# Minibinder variants against an EthD family reductase

The binder covered a short stretch near the C-terminus of its target, an EthD family reductase. This surface ran through helical turns and loops into a strand, and it mixed prolines with charged and polar side chains. Throughout this page, structures and effects on binding alike were computed rather than measured.

Target sequence: MSYIYVVQMNIPAQHEAEFNRVYDTEHVPMLSKVPGVNKVTRYRLEKTNDPKMQTYLAIYEVDSPDIVDSPAWKEAGERGDWAPKIRPHTTERHHSYFKKIP

Starting binder sequence: SEHEAEIAKLKSDIPTLEEAIPFLRAQIAVAAAKAAKGSGDAAIELSQLLDDLASAKFHHKMSKERLVLVKAMLAAGLPPTNN

Structure prediction before any mutation:
Amino acid sequence: MSYIYVVQMNIPAQHEAEFNRVYDTEHVPMLSKVPGVNKVTRYRLEKTNDPKMQTYLAIYEVDSPDIVDSPAWKEAGERGDWAPKIRPHTTERHHSYFKKIP
Amino acid sequence: SEHEAEIAKLKSDIPTLEEAIPFLRAQIAVAAAKAAKGSGDAAIELSQLLDDLASAKFHHKMSKERLVLVKAMLAAGLPPTNN
Repeated sequence: MSYIYVVQMNIPAQHEAEFNRVYDTEHVPMLSKVPGVNKVTRYRLEKTNDPKMQTYLAIYEVDSPDIVDSPAWKEAGERGDWAPKIRPHTTERHHSYFKKIP
Repeated sequence: SEHEAEIAKLKSDIPTLEEAIPFLRAQIAVAAAKAAKGSGDAAIELSQLLDDLASAKFHHKMSKERLVLVKAMLAAGLPPTNN
């Protein structure tokens, strides 16, 4: 079975450089070690017709939607600078699960 | 030294959290008002923001306590804690 967990968010300009550094060098690597997380890819918004669309997108390929509710996921997400320095400044955070269409 | 590096990091982290906490409280107030008017999306957002605030307050408290401890260890010549 295959799902994606989609995380979208904004970040104020003054925090953007650290947001990207911490996301790519700490947060993604730590979450990628969680059992059932198969691949993580990040994107920056290029173009949209929705003025509310967030600038940043992370796609986690996961075995099931239960993975992101697991203790291992929560523990990994709290490690490093993400939780104390980045997460409190993130805005418009949206979380969605999509099941792959066979 | 490892103590001095940790002190520098904690001194950087603490103001960042002190800035973030009132920002989170402002967002909570907005989400709570919308949720009280029946917005299901705002209720989900509110739950997320409350968790974020709890985490930020926890990290703020831990960082302040750790800063005191590490400064005392440096002054006493004690070795740094291992990871």

The starting design was an 83-residue minibinder that could not be placed reliably on the target. Each variant added one mutation to the best design so far and was compared with that design.

## 1. D52E

Our calculations indicated that D52E, in the binder's second helix, disfavored complex formation. Glutamate kept the negative charge of Asp52 but lengthened the side chain by a methylene group. Neither design had a dependable bound structure, so contacts could not explain the difference. Asp52 was kept.

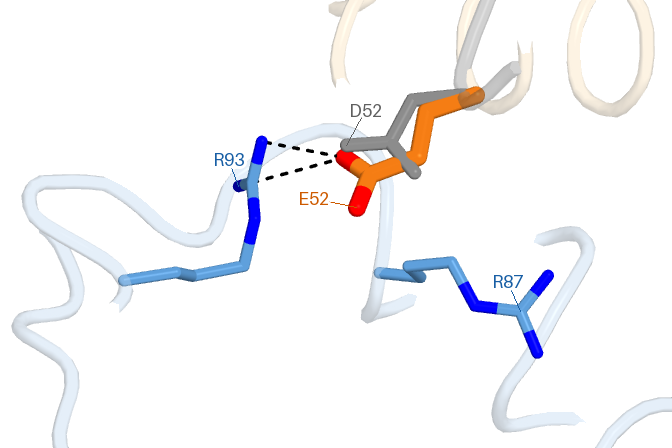
D52E is shown with target Arg87 and Arg93, with the old side chain in gray, the new one in orange and target residues in blue. In every panel, a dashed line is a polar contact in that particular model; some don't hold up in repeat predictions, and the text doesn't count them.

## 2. Q27R

Q27R, in the first helix, was evaluated for its effect on binding, and the prediction was favorable. With Gln27 the binder's placement had been uncertain, whereas Arg27 hydrogen-bonded to the backbone of target Pro88 and Thr90. Arginine's long reach and guanidinium donors suit exposed carbonyl oxygens, which probably helped anchor the helix. This variant became the best design so far.

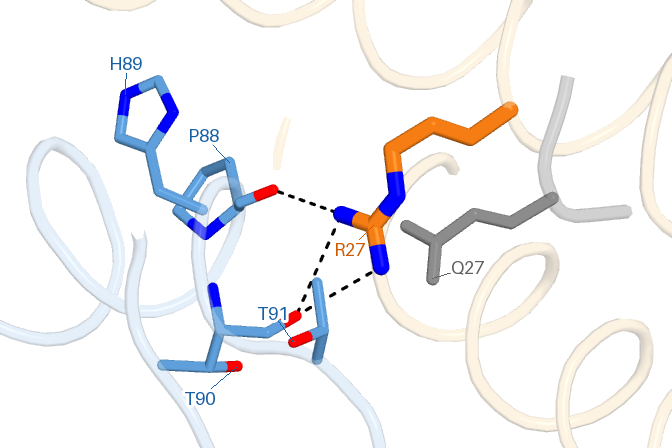
Q27R is shown with target Pro88, His89, Thr90 and Thr91.

## 3. Q48E

In this binder, Q48E lowered the predicted affinity. Gln48, in the second helix, had rested against target Arg93 and hydrogen-bonded to its backbone, while Glu48 only grazed target Arg93 and His95. An acid beside an arginine might look attractive, but glutamate lacks the amide donor that the backbone bond probably required. Gln48 stayed.

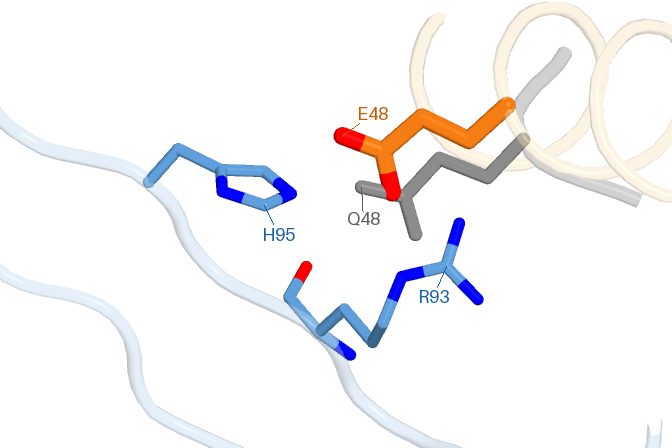
Q48E is shown with target Arg93 and His95.

## 4. T16G

The T16G variant's affinity was estimated to be close to that of the best design so far. Removing this first-helix side chain ended its packing against target Lys85. Elsewhere, binder His59 gained contact with target Pro84, and binder Glu45 came near the like-charged target Glu92. The threonine contact seemed either minor or compensated, and the mutation was not adopted.

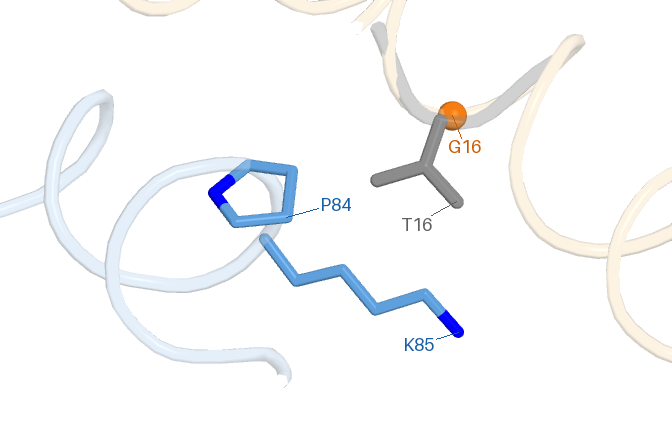
T16G is shown with target Pro84 and Lys85.

## 5. R27E

R27E, within the binding region, was predicted to disfavor binding strongly. Arg27 had bonded to the backbone of target Pro88 and Thr90, and with Glu27 no reliable binding arrangement emerged. A carboxylate cannot donate hydrogen bonds to carbonyl oxygens, so the charge reversal probably removed an anchor. Arg27 was retained.

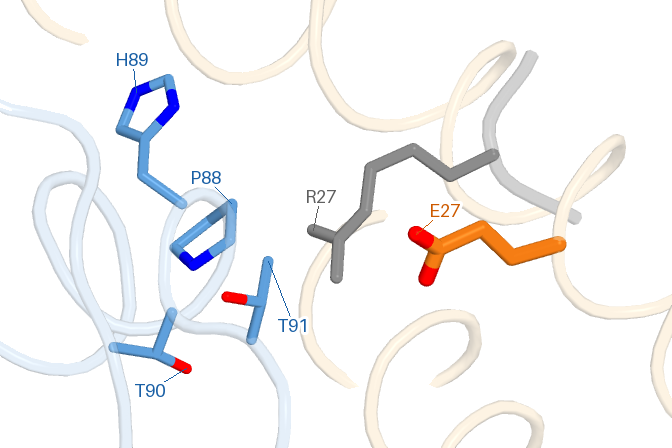
R27E is shown with the target segment from Pro88 to Thr91.

## 6. L24F

Our calculations indicated that L24F strongly disfavored complex formation. Leu24, in the first helix, had lain against target Pro88, but the phenylalanine variant could not be positioned with confidence. Both residues are hydrophobic, which suggested a problem of shape: a broad, rigid ring may not have fitted where leucine did. Leu24 was kept.

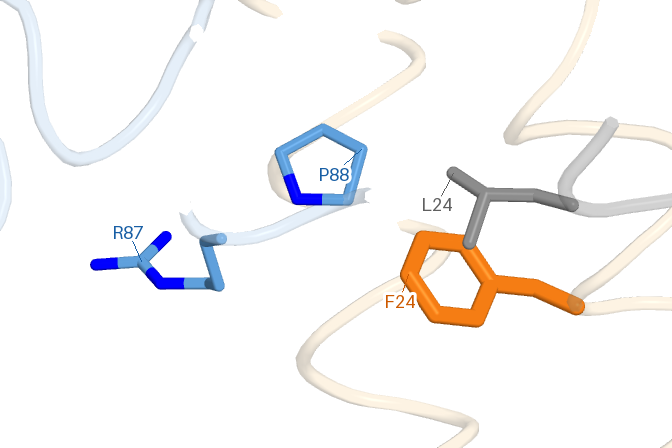
L24F is shown with target Arg87 and Pro88.

## 7. S12N

S12N was assessed for its effect on binding, and the computed verdict was neutral. Ser12, in the first helix, had hydrogen-bonded to target Lys85, which Asn12 only brushed. A bond to a flexible, exposed lysine competes with water and may have been worth little. The design kept Ser12.

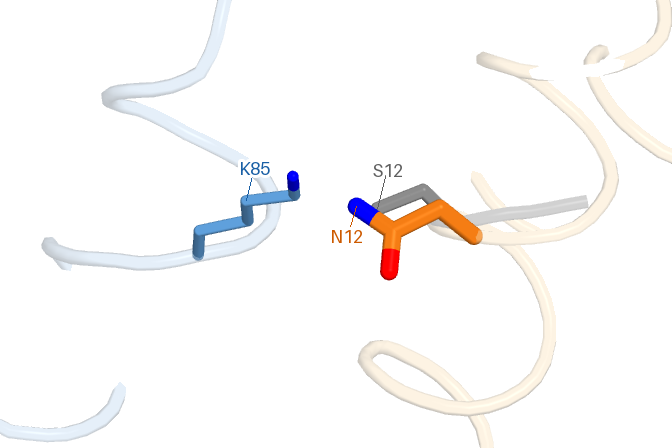
S12N is shown with target Lys85.

## 8. L24Q

The L24Q mutation reduced the binder's modelled affinity. Leucine's contact with target Pro88 gave way to an uncertain placement of the whole binder. Glutamine is close to leucine in size, but its polar amide was probably a poor partner for the nonpolar proline ring. The mutation was dropped.

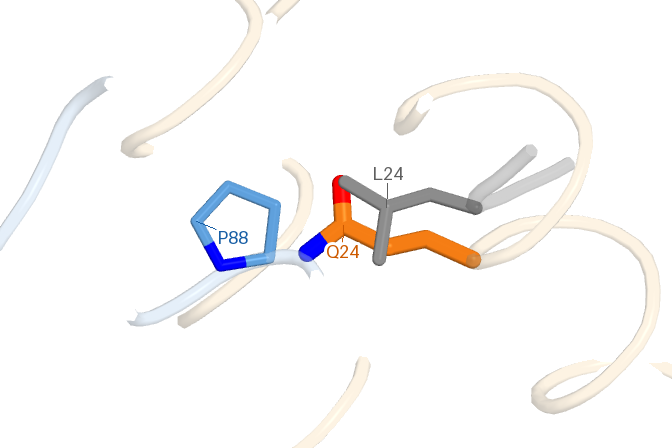
L24Q is shown with target Pro88.

## 9. L24A

The L24A variant's affinity was estimated to be lower than that of the best design so far, and its bound structure was unresolved. Alanine kept the position nonpolar, but its methyl group was probably too short to replace leucine against target Pro88. Together with the phenylalanine and glutamine variants, this suggested that both size and chemistry mattered here. Leu24 remained.

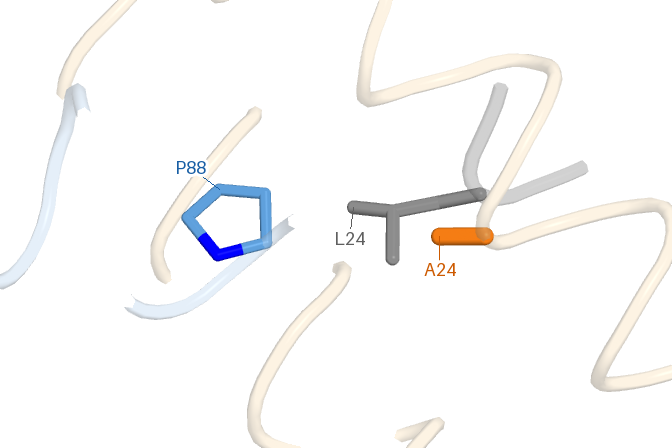
L24A is shown with target Pro88.

## 10. L17S

L17S, on the binding face of the first helix, had a neutral influence on predicted binding. Leu17 had packed against target Pro84, which the smaller serine hardly reached. Binder His59 picked up contact with that proline, perhaps offsetting the loss, while binder Lys9 approached the similarly charged target Lys85. The mutation was not carried forward.

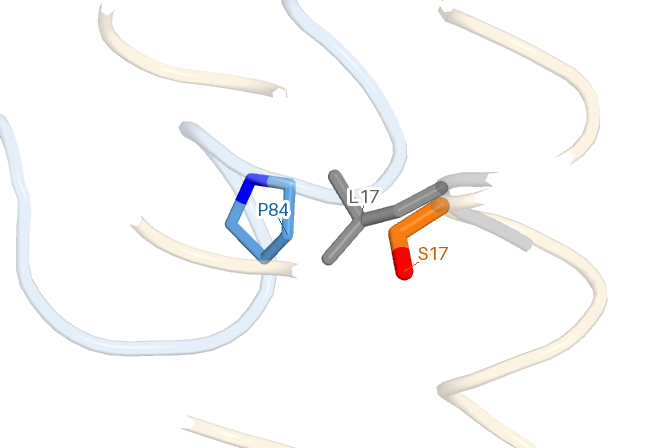
L17S is shown with target Pro84.

## 11. A20I

Our calculations indicated that A20I, in the first helix, strongly favored complex formation. Both Ala20 and Ile20 sat against target Pro88. The larger, branched isoleucine probably filled the space beside the ring more completely, extending the nonpolar patch formed by binder Leu24 one turn away.

Other contacts shifted as well. Binder His59 exchanged target Ala83 for Pro84, and binder Lys9 drew near the positive charge of target Lys85. Binder Thr16 lost its contact with that lysine, and binder Ser55 lost a hydrogen bond to target Arg87. The variant, carrying Q27R and A20I, became the best design so far.

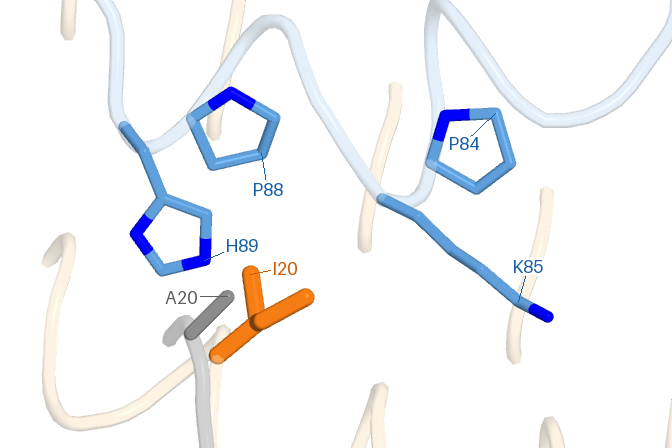
A20I is shown with target Pro84, Lys85, Pro88 and His89.

## 12. Q48I

Q48I was evaluated for its effect on binding, and the prediction was unfavorable. Isoleucine still leaned on target Arg93 but could not reproduce glutamine's hydrogen bond to its backbone. Binder Asp52 traded packing against target Arg87 for a salt bridge, and binder Ser55 regained its bond to that arginine, apparently without making up the loss. As with Q48E, the backbone bond seemed to be what mattered, and Gln48 was kept.

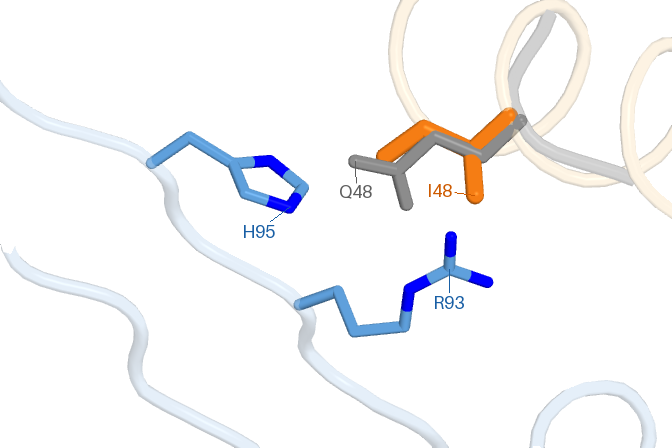
Q48I is shown with target Arg93 and His95.

## 13. L24Y

In this binder, L24Y sharply lowered the predicted affinity. Tyr24 still contacted target Pro88, but binder Asp13 lost its packing and salt bridge with target Lys85. Binder Lys9 also moved away from that lysine, and binder His59 came to rest against target Glu78. The bulky ring may have shifted the first helix out of position, consistent with the result for phenylalanine. Leu24 was retained.

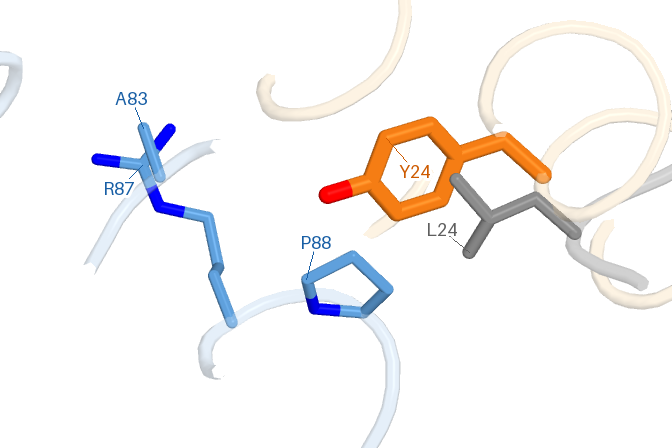
L24Y is shown with target Ala83, Arg87 and Pro88.

## 14. S47K

The S47K variant's affinity was estimated to be about that of the best design so far. Although this second-helix position adjoined binder Gln48, neither serine nor lysine made lasting contact with the target. Consecutive helical residues point in different directions, which probably kept the added charge out of the interface. Ser47 stayed.

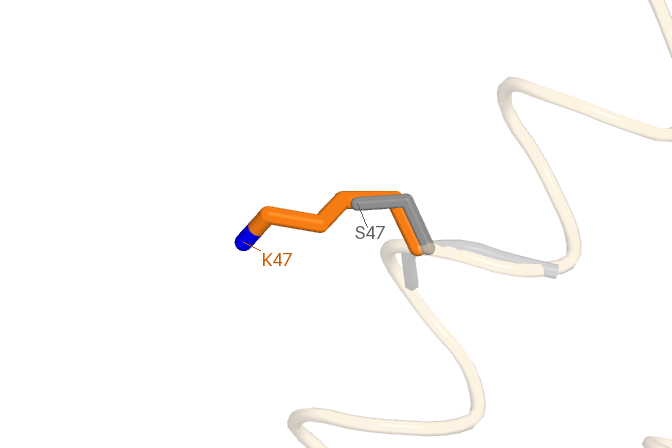
S47K is shown with no target residue close enough to be drawn.

## 15. L69E

L69E, farther along the second helix, had a neutral influence on modelled binding. Neither side chain consistently engaged the target. Elsewhere, binder Thr16 and Ile20 gained packing against target Lys85, and binder Asp52 formed a salt bridge with target Arg87. These added contacts brought no clear predicted benefit, and Leu69 was kept.

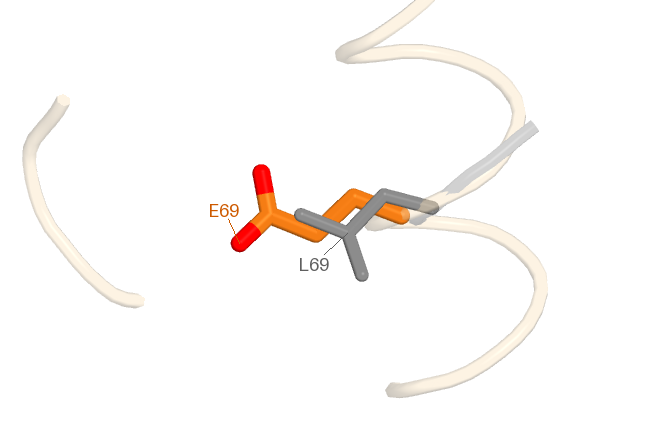
L69E is shown without target residues, as none lay near enough to draw.

## 16. R27H

Our calculations indicated that R27H disfavored complex formation. The hydrogen bonds from Arg27 to the backbone of target Pro88 and Thr90 disappeared, and His27 held no persistent contact in their place. Histidine can donate hydrogen bonds, but it is shorter and mostly uncharged, and it probably could not span the gap. Arg27 remained.

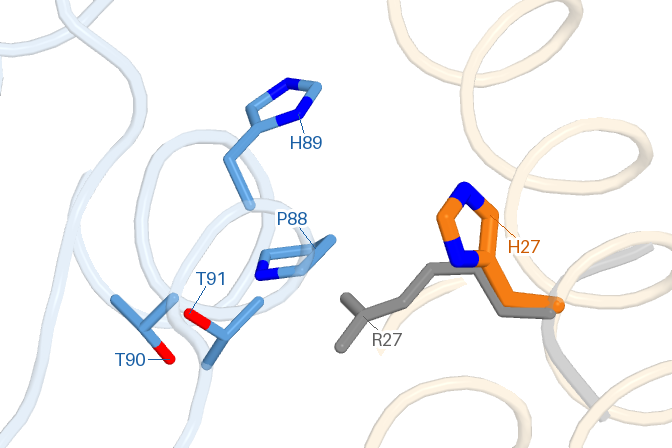
R27H is shown with target Pro88, His89, Thr90 and Thr91.

## 17. S55N

S55N was assessed for its effect on binding, and the computed verdict was strongly unfavorable. Ser55, in the second helix, had hydrogen-bonded to target Glu78, whereas Asn55 made only glancing contact with target Glu78 and Arg87. The compact hydroxyl probably met a geometry that the larger amide could not. The same substitution had been neutral at binder position 12, so its cost depended on the surroundings. Ser55 was kept.

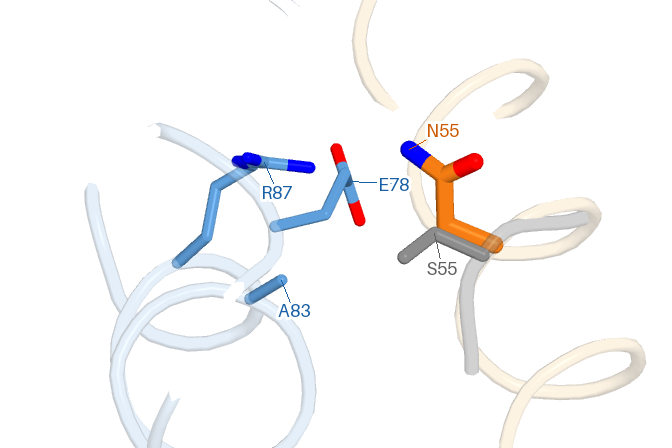
S55N is shown with target Glu78, Ala83 and Arg87.

## 18. D52K

The D52K mutation greatly reduced the binder's predicted affinity. Asp52 had lain against target Arg87 and formed a salt bridge with target Arg93, but the lysine variant had no dependable placement. Reversing the charge beside these arginines probably turned attraction into repulsion. The mutation was dropped.

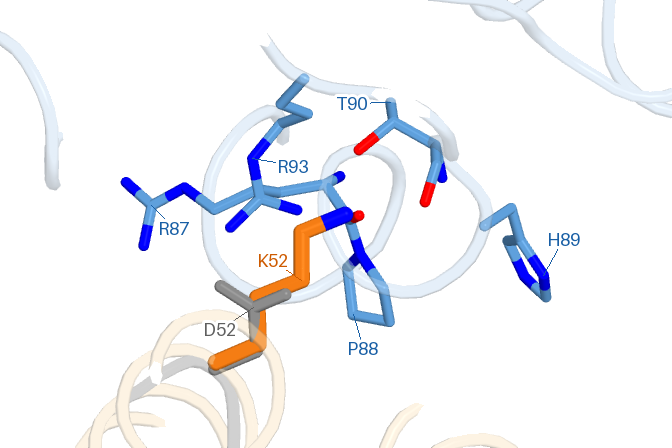
The D52K variant is laid onto the earlier design's pose and shown with target Arg87, Pro88, His89, Thr90 and Arg93.

## 19. A72K

The A72K variant's affinity was estimated to be similar to that of the best design so far. Neither alanine nor lysine at this second-helix position stayed in touch with the target. Target Arg87 gained a salt bridge with binder Asp52 and a hydrogen bond with binder Ser55, with little effect on the prediction. Ala72 was retained.

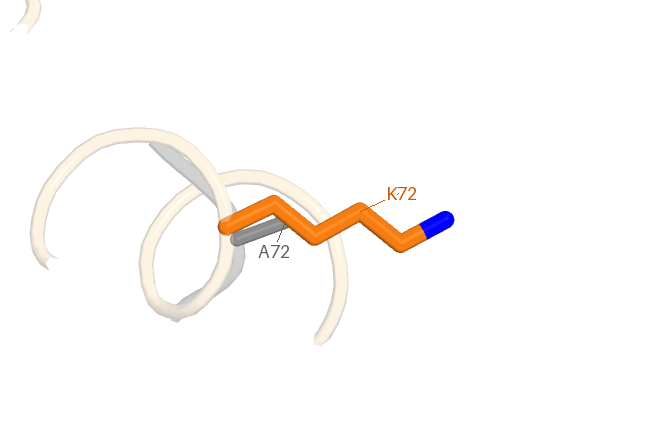
A72K is shown with no target residue within drawing range.

## The best design and what the target favored

The best design overall was variant 11, which carried Q27R and A20I. It ranked far above the starting design, and its interface was predicted with confidence.

Final binder sequence: SEHEAEIAKLKSDIPTLEEIIPFLRARIAVAAAKAAKGSGDAAIELSQLLDDLASAKFHHKMSKERLVLVKAMLAAGLPPTNN

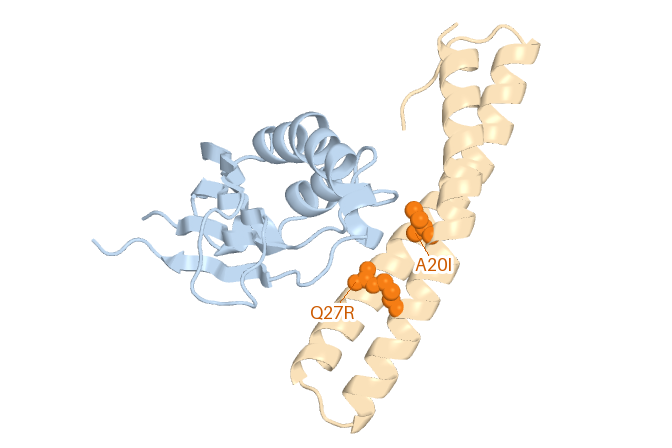
The whole final complex is shown with the target in pale blue, the binder in pale orange and the side chains changed by Q27R and A20I as orange spheres.

The predictions favored aliphatic side chains around target Pro88, with isoleucine at binder position 20 and leucine at 24. They also favored hydrogen bond donors long enough to reach the target's backbone: arginine at 27 for target Pro88 and Thr90, and glutamine at 48 for target Arg93. Along the second helix, they preferred aspartate at 52, beside target Arg87 and Arg93, and a small serine at 55, bonded to target Glu78.

Further contacts surrounded this core. Binder Lys9 and Asp13 formed salt bridges with target Asp81 and Lys85, respectively, though each also lay near a like charge. Binder Phe23 rested on target His89, and binder His59 bonded to target Glu78 while covering target Pro84. These positions were not varied, so their importance remained untested. The mutations tried at binder positions 12, 16 and 17, and away from the interface at 47, 69 and 72, made little predicted difference.

The predictions argued against aromatic rings, a polar amide or alanine at binder position 24, glutamate or histidine at 27, and loss of the amide at 48. They also disfavored a positive charge at 52, or even a longer acid in the starting design, and the bulkier asparagine at 55. Overall, they favored a close nonpolar fit around target Pro88, flanked by polar side chains matched to their partners in length and charge.